Designing a minibinder for a sorghum peptidyl-prolyl cis-trans isomerase

Target, peptidyl-prolyl cis-trans isomerase from Sorghum bicolor: MAVNPRVFLDITIGGIQQDRVEIDLYRDEVPLVAENFRILCTKDRPVSFKDSIFPYIIRDLVCQGGNLKERDGTRFGTIYGDKFPDVEMSGRRHRPFDLITAHAVPKIPRKHTGPYPYTCGSQFFICFKAAPIFDDQHVVFGTVATGRKTVLNMSAAGSCSGIPTQVVKVVDCGQIW

Starting binder: MSEEEIRQYVKGLRHLYTIVYQSDNPEEEKVRELLRKAPGWLKEIMGFSDEDMELLFELMLEN

Structure prediction before any mutation:
């Protein structure tokens, strides 16, 4: 019986190391989305979250990470290429500290069980609050298990416009189990 | 909340929209859907007053 994986992000805010953020991934519910995130935590650059930043943080609402680029400056899609493979919606409603896909899915019924084209790239959100804007159009694929104080510190480094007041950077990442 | 803070939130919400829909120029229908959802959660979750909401709607629709 395979257990859902746990990954980590080590974060600096304005160059200051924070407590490790550990994330449980819901591989049992959304295996392709969760596996994409897990592998991007374990690969070497440029196709890794290592050294990536959170360039967009709306204080008390949401932060966005996972902006990866190929060596030619083009946006990296997924470990599966430009098209995202079949993904089931988890049926979960997002909660504070949940990880969700950044891109909206097409308006598909919540109980849909079939392919979801272009539902994920490398970009993801970490939710600071539950907000209706994300309901029914984003896949919940993980949650912050420990290090929630670091996530709150990331929120405090955000702004109303989403431009961070300090650089929020992933300085290391990997898999715990 | 000050008018400048509201203007910054307008910029933030528009940018969030471009990320969510992967477009610098989202369809008008999607913008209107965002505006329809904004009053409830901005007031309840972020603490916007009715006056703040009126200004936000005015600024979001100026484009």
């Amino acid at each position: 019986m395979a257990v859902n994986p746990r990954v980590f992000l080590d974060i600096t805010i304005g160059g200051i190391q924070q407590d490790r953020v550990e994330i449980d991934l819901y591989r049992d519910e959304v295996p392709l989305v969760a596996e994409n995130f897990r592998i991007l935590c374990t690969k070497d650059r440029p196709v890794s979250f290592k050294d990536s930043i959170f360039p967009y943080i709306i204080r008390d609402l949401v932060c966005q990470g996972g902006n990866l680029k190929e060596r030619d400056g083009t946006r990296f899609g997924t470990i599966y290429g430009d098209k995202f493979p079949d993904v089931e919606m988890s049926g979960r409603r997002h909660r504070p500290f949940d990880l969700i896909t950044a891109h909206a899915v097409p308006k598909i019924p919540r109980k849909h069980t079939g392919p979801y084209p272009y539902t994920c790239g490398s970009q993801f959100f970490i939710c600071f609050k539950a907000a209706p804007i994300f309901d029914d159009q984003h896949v919940v694929f993980g949650t912050v298990a420990t290090g929630r104080k670091t996530v709150l510190n990331m929120s405090a480094a955000g702004s109303c416009s989403g431009i961070p007041t300090q650089v929020v950077k992933v300085v290391d990442c990997g898999q715990i189990w | 909340m000050s008018e400048e803070e509201i203007r910054q939130y307008v910029k933030g919400l528009r940018h969030l929209y471009t990320i969510v829909y992967q477009s610098d120029n989202p369809e008008e229908e999607k913008v209107r859907e965002l505006l329809r959802k904004a009053p409830g959660w901005l007031k309840e979750i972020m603490g916007f007053s009715d006056e703040d909401m009126e200004l936000l709607f005015e600024l979001m629709l100026e484009n």

Every structure and every change in binding described here is computed, not measured.

1. Problem: A quick check on H15F, V20L and Q22S in the starting binder: predicted gain, loss, or wash? Solution: Loss. Originally, H15 rests on target Y56, V20 lies against target A104, F125 and H138, and Q22 hydrogen-bonds to target H103. The variant cannot be placed reliably, so the responsible mutation is unclear. The starting binder remains the parent sequence, meaning the best design so far.

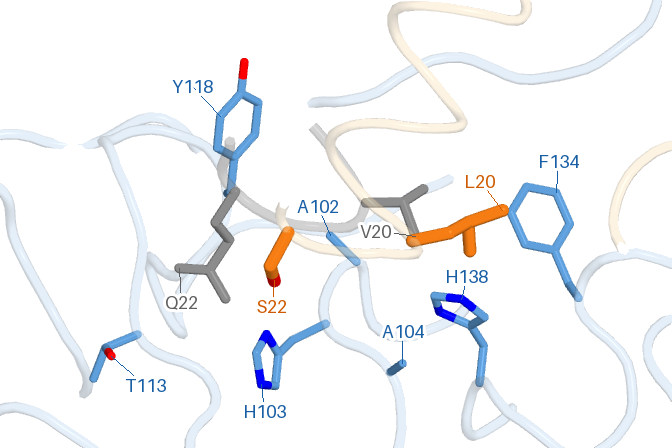
V20L and Q22S near target H103, A104 and H138, with old side chains gray, new ones orange and target residues blue. Dashes in these pictures mark polar contacts in a single prediction; the text goes by what most predictions agree on, which may be fewer bonds.

2. Problem: Does K37N, in helix 2, enhance predicted binding to the target? Solution: No, it reduces it. K37 only grazes target P132, and the variant has no dependable bound structure. So light a contact hardly explains the loss, although asparagine's poor fit to helices may contribute. The mutation is dropped.

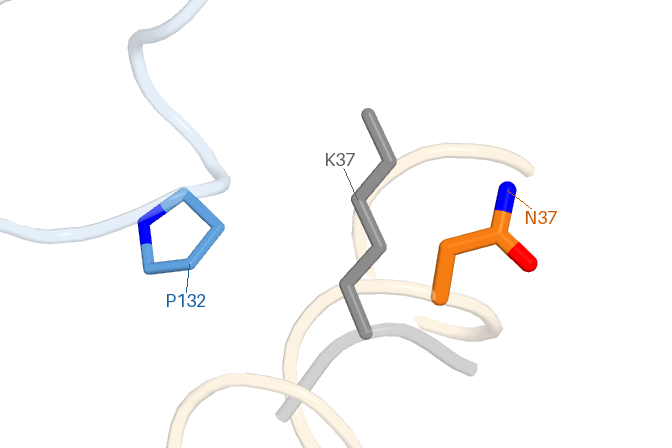
K37N beside target P132.

3. Problem: How do E5K and L16K, both in helix 1, change predicted affinity? Solution: They probably lower it sharply. E5 merely brushes target C160, but L16 nestles among target Y56, F125, I133 and F134. The variant's placement is uncertain, though burying a charge among those nonpolar groups is a plausible cause. Neither mutation is kept.

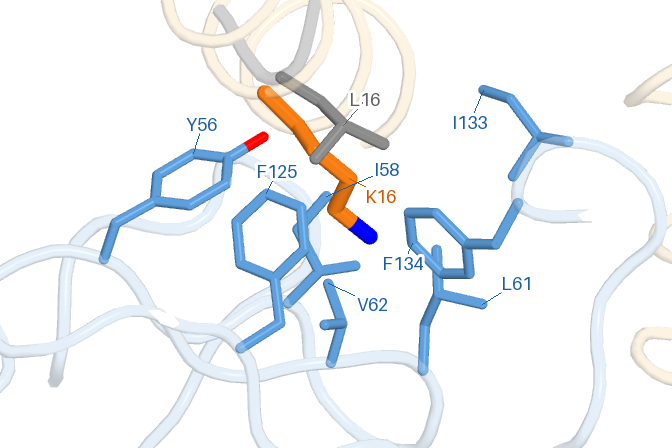
L16K, laid onto the earlier design's pose, near target Y56, F125, I133 and F134.

4. Problem: True or false: L16R, Q22R and E33D would boost predicted affinity. Solution: False; it falls steeply. The mutations disturb the nonpolar contacts of L16, the Q22 hydrogen bond to target H103 and the E33 salt bridge to target K107. No trustworthy complex emerges. A charge at position 16 is again suspect, but not isolated, and the parent sequence stands.

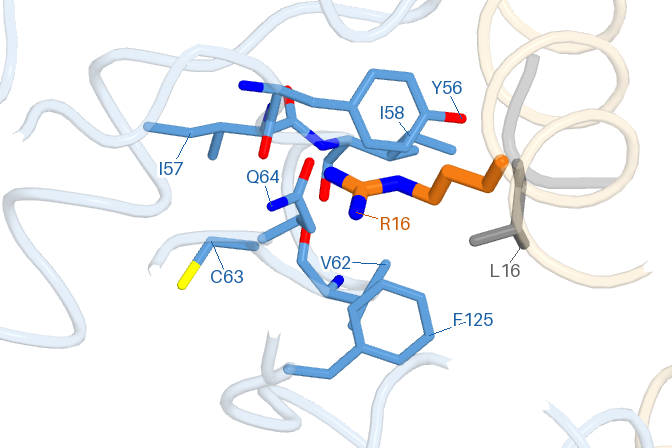
L16R, laid onto the earlier design's pose, near target Y56, V62, Q64 and F125.

5. Problem: Is the variant with K11R and V20I, both in helix 1, predicted to be the better binder? Solution: Yes, predicted better. R11 skims target S161 just as lysine does. I20 retains valine's backbone hydrogen bond to target A104 and its nonpolar contacts, and also reaches target F134. The extra carbon may fill this hollow more fully, though the mutations are not tested separately. Both enter the parent sequence.

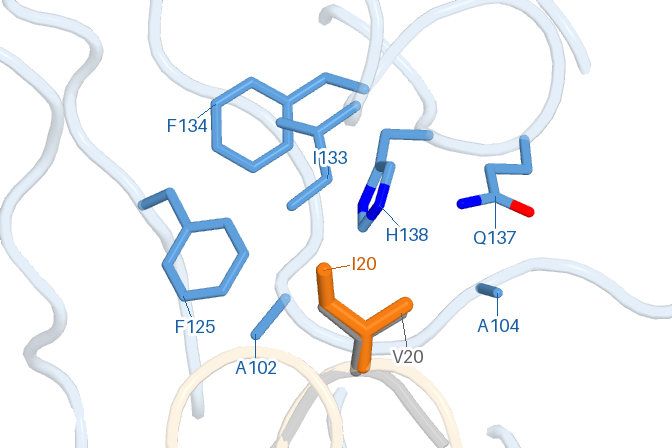
V20I among target A104, F125, F134 and H138.

6. Problem: Is it true that A38M, in helix 2, would leave predicted binding unaffected? Solution: No, binding is predicted to rise. Neither alanine nor methionine holds a lasting contact with the target here, so the contacts do not explain the gain. Methionine might help support the binder's own helices. A38M is carried forward.

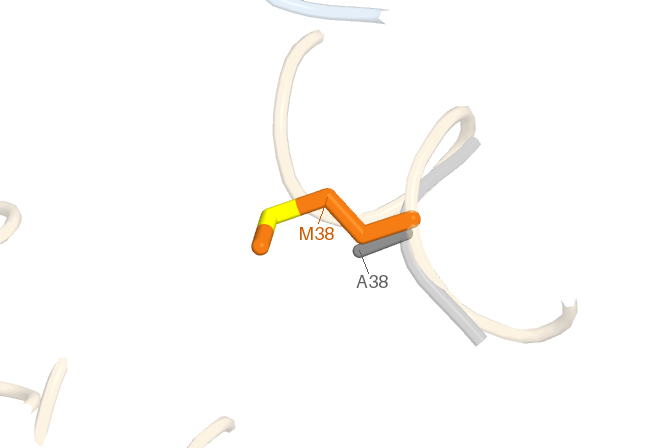
A38M, with no target residue close enough to be drawn.

7. Problem: A quick check on Q8E, H15R and M46Q: predicted gain, loss, or wash? Solution: Gain. R15 keeps histidine's contact with target Y56 and adds a hydrogen bond to the backbone of target P55, a job suited to a long donor side chain. E8 holds target C160 but releases S161, and Q46 gives up methionine's faint contacts. Elsewhere, W41 gains a hydrogen bond to the backbone of target R59, while Y21 loses its bond to target Q137. The credit cannot be divided, and all three mutations are kept.

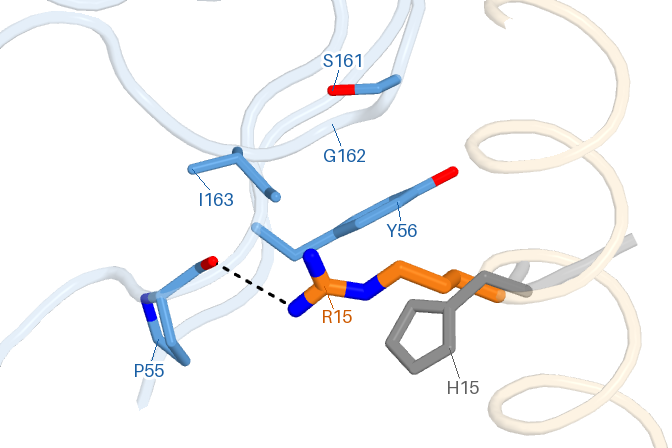
H15R near target P55 and Y56.

8. Problem: Does the variant with I19V, L34V and M38Y enhance predicted binding? Solution: No, it reduces it greatly. In helix 1, V19 still meets target Q64 and F125 but no longer reaches Y56. In helix 2, V34 and Y38 keep their predecessors' partners, yet W41 loses its hydrogen bond to target R59. The smaller valines may leave gaps, or tyrosine may crowd its neighbors. The parent sequence is unchanged.

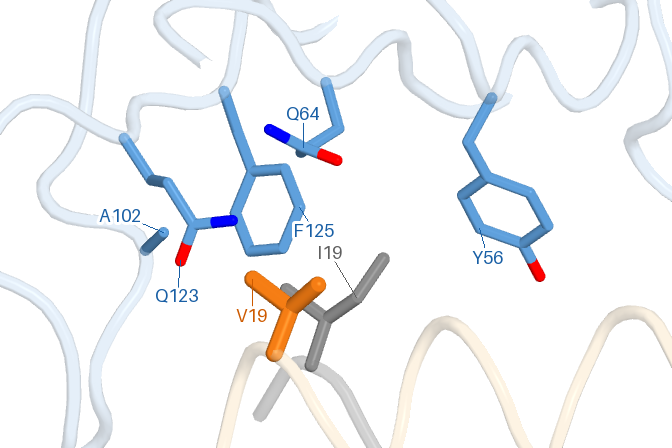
I19V near target Y56, Q64 and F125.

9. Problem: How do Y9H and E33N change predicted affinity? Solution: They probably leave it about level. H9 lies against target C160 as tyrosine does, suggesting that either ring serves. N33 forfeits the salt bridge to target K107 and only brushes target I133. That bridge therefore seems dispensable, unless another change offsets its loss. Neither mutation is adopted.

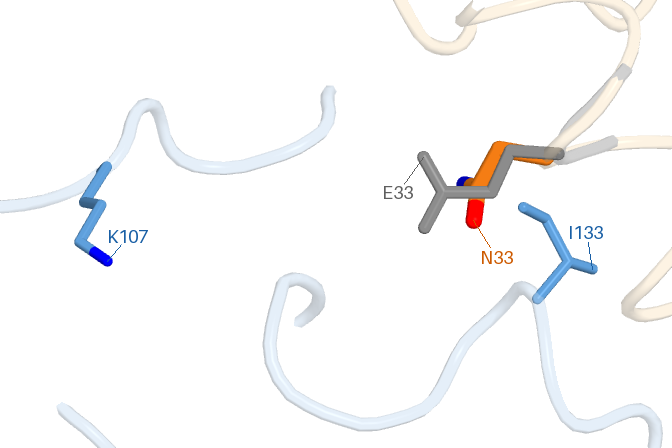
E33N near target K107 and I133.

10. Problem: True or false: E8A, R15Q and L16F, all in helix 1, would boost predicted affinity. Solution: False; it drops a long way. A8 lets go of target C160, and Q15 lacks the hydrogen bond to target P55. F16 adds contacts with target I133 and F134, but the binder shifts, and I19 leaves target Y56. The ring may be too bulky for the original fit. All three are discarded.

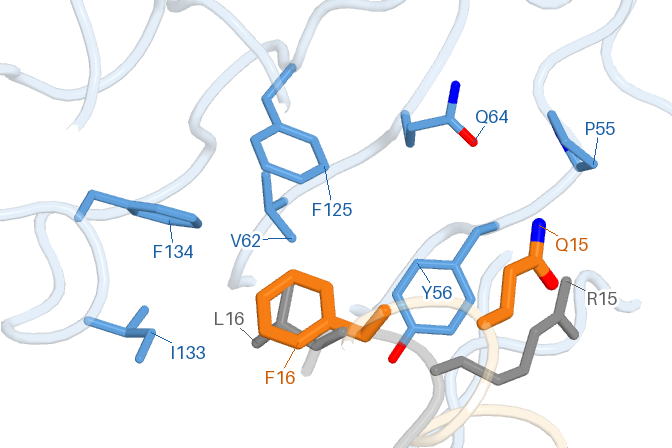
L16F and R15Q near target P55, Y56, F125 and F134.

11. Problem: Is the variant with R15N, L16F and E33A predicted to be the better binder? Solution: No, predicted far worse. N15 misses target P55, and A33 cannot pair with target K107. F16 now reaches target I58, V62 and Q64, while G12 loses its backbone hydrogen bond to target Y56. Extra contacts evidently do not guarantee a better fit. Like design 10, this one both removes R15 and adds F16, so either could be responsible. The parent sequence stays.

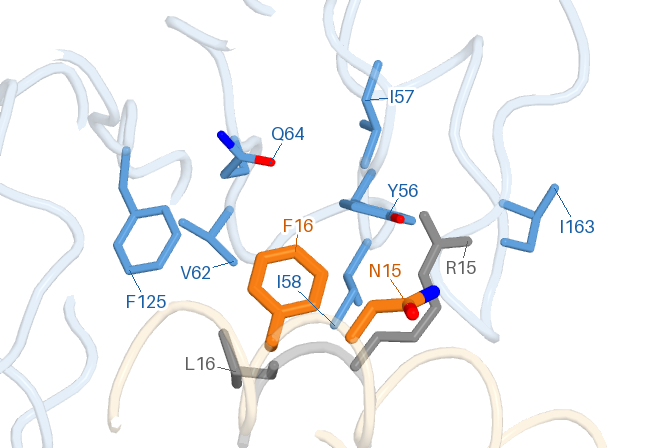
L16F and R15N near target Y56, I58, V62, Q64 and F125.

12. Problem: Is it true that S23D, in the loop, and L34F, in helix 2, would leave predicted binding unaffected? Solution: No, binding is predicted to rise. Position 23 has no persistent target contact before or after. F34 meets target I133 as leucine does, perhaps covering that nonpolar side chain better. Y21 regains its hydrogen bond to target Q137, and the gain comes despite E33 losing its salt bridge. Both mutations join the parent sequence, their separate contributions unknown.

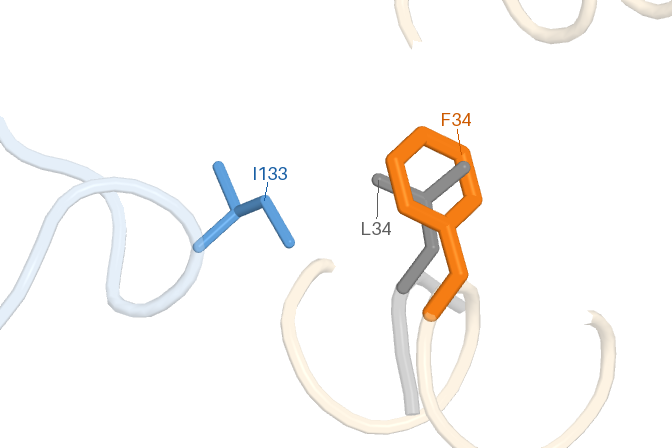
L34F beside target I133.

13. Problem: A quick check on L16K alone: predicted gain, loss, or wash? Solution: A large loss. L16 sits against the rings of target Y56 and F125, and with lysine the binder has no reliable placement. This time the mutation is isolated, supporting the inference that the site wants a nonpolar side chain and penalizes a buried charge. L16 stays.

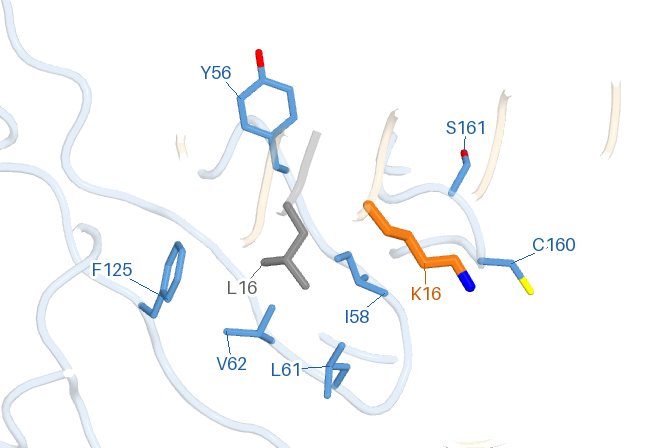
L16K near target Y56, L61, V62 and F125.

14. Problem: Does the variant with I20V and I45L enhance predicted binding? Solution: No, it reduces it severely. V20 keeps the backbone hydrogen bond to target A104 but no longer nestles against that residue. L45 only skims target D60 and K129, where isoleucine sits snugly. Y21 and W41 also lose hydrogen bonds, and K37 comes near the like charge of target K107. These modest swaps seem to loosen both helices on the target, and neither is kept.

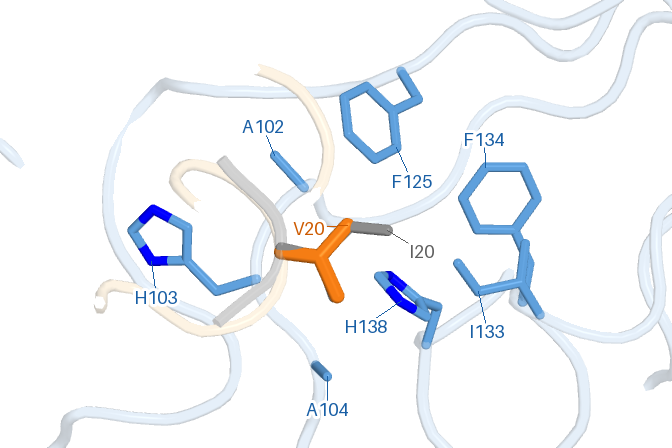
I20V near target A104, F125 and H138.

15. Problem: How do K37F and W41L, both in helix 2, change predicted affinity? Solution: They probably lower it a great deal. K37 lies along target P132 and I133, whereas F37 finds no stable partner. W41 spans target I58, D60 and L61 and hydrogen-bonds to the D60 backbone. L41 touches target L61 and A131 but has neither the broad ring nor its NH donor. Both mutations sacrifice contacts, so either may matter, and both are dropped.

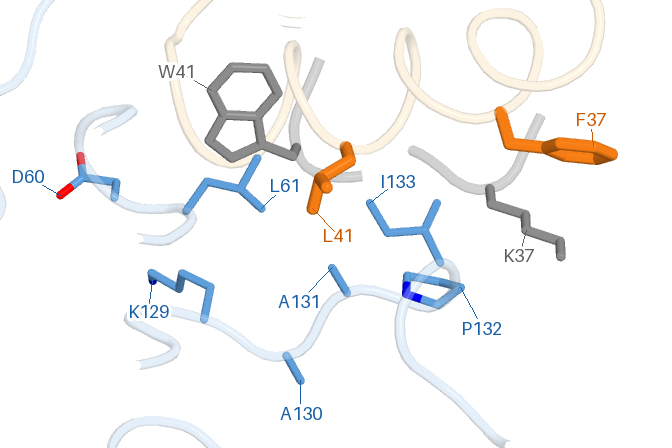
W41L and K37F near target D60, L61, A131, P132 and I133.

16. Problem: True or false: I20T and I45Y would boost predicted affinity. Solution: False; it stays about level. T20 preserves the backbone hydrogen bond and the contacts with target A104 and H138, but loses F125. Y45 keeps target K129 and releases D60. Threonine, branched like isoleucine, may be tolerated, or the two effects may cancel. The parent sequence is retained.

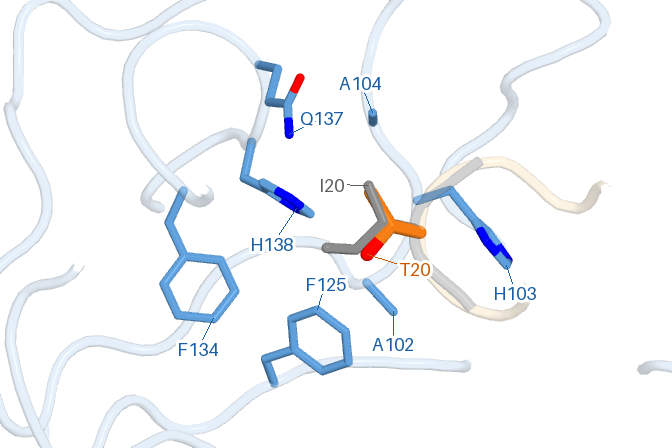
I20T near target A104, F125 and H138.

17. Problem: Is the variant with L13F and I45Y predicted to be the better binder? Solution: Yes, predicted better. In helix 1, L13 has no regular target contact, whereas the larger F13 reaches the nonpolar target L61. Y45 again rests on target K129, plausibly along its carbon chain. M38 gains target P132, and W41 gains a hydrogen bond to the backbone of target A130. Neither mutation is tested alone, and both pass into the parent sequence.

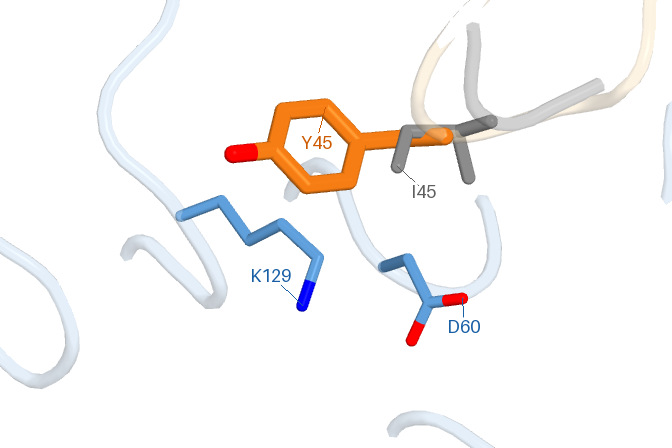
I45Y near target D60 and K129.

18. Problem: Is it true that Q22N and M38Q would leave predicted binding unaffected? Solution: No, binding is predicted to drop. In the loop, the shorter N22 loses the hydrogen bond to target H103. Q38 keeps target P132 and I133 but not A131, and W41 loses its bond to target A130. Shorter reach at 22 and polarity on a nonpolar patch at 38 are both plausible causes. Neither mutation is kept.

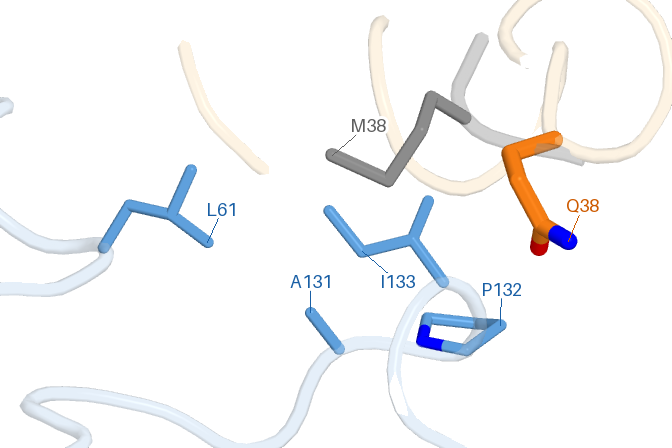
M38Q near target A131, P132 and I133.

Design 17 is the best overall and is predicted to bind far better than the starting binder, with a confidently modelled interface. It carries Q8E, K11R, L13F, H15R, V20I, S23D, L34F, A38M, I45Y and M46Q.

Final binder: MSEEEIREYVRGFRRLYTIIYQDDNPEEEKVREFLRKMPGWLKEYQGFSDEDMELLFELMLEN

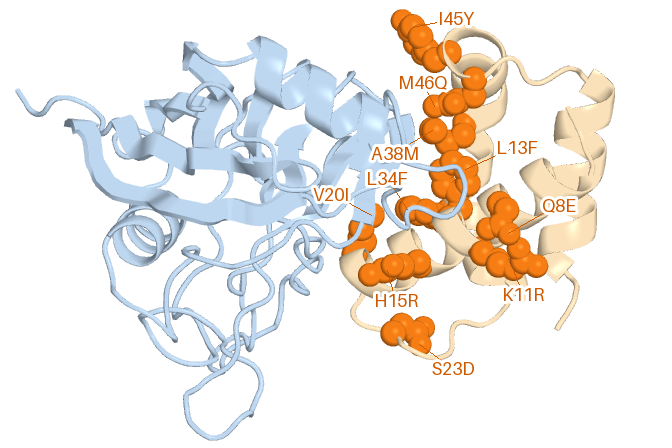
The final complex, with the target pale blue, the binder pale orange and side chains that differ from the start as orange spheres.

What does this target want? In helix 1, the predictions favor medium-sized aliphatic side chains: L16 and I19 against target Y56 and F125, and I20 beside target A104, F134 and H138, though threonine may serve there. Around this core, they favor F13 on target L61 and long hydrogen-bond donors, with R15 reaching the backbone of target P55 and the loop's Q22 reaching target H103.

In helix 2, they favor large nonpolar side chains, F34 and M38, on the target's A131 to I133 patch, with K37 alongside. W41 supplies both a broad ring and a hydrogen bond to the target backbone, and isoleucine or tyrosine at 45 covers target K129. The ring at 9 appears adaptable, and the salt bridge from 33 optional.

The predictions argue most clearly against lysine at 16 and asparagine at 37, each tested alone. On evidence from combined mutations only, they also disfavor arginine or phenylalanine at 16, smaller side chains at 15, 19, 22 and 41, leucine at 45, and glutamine or tyrosine at 38.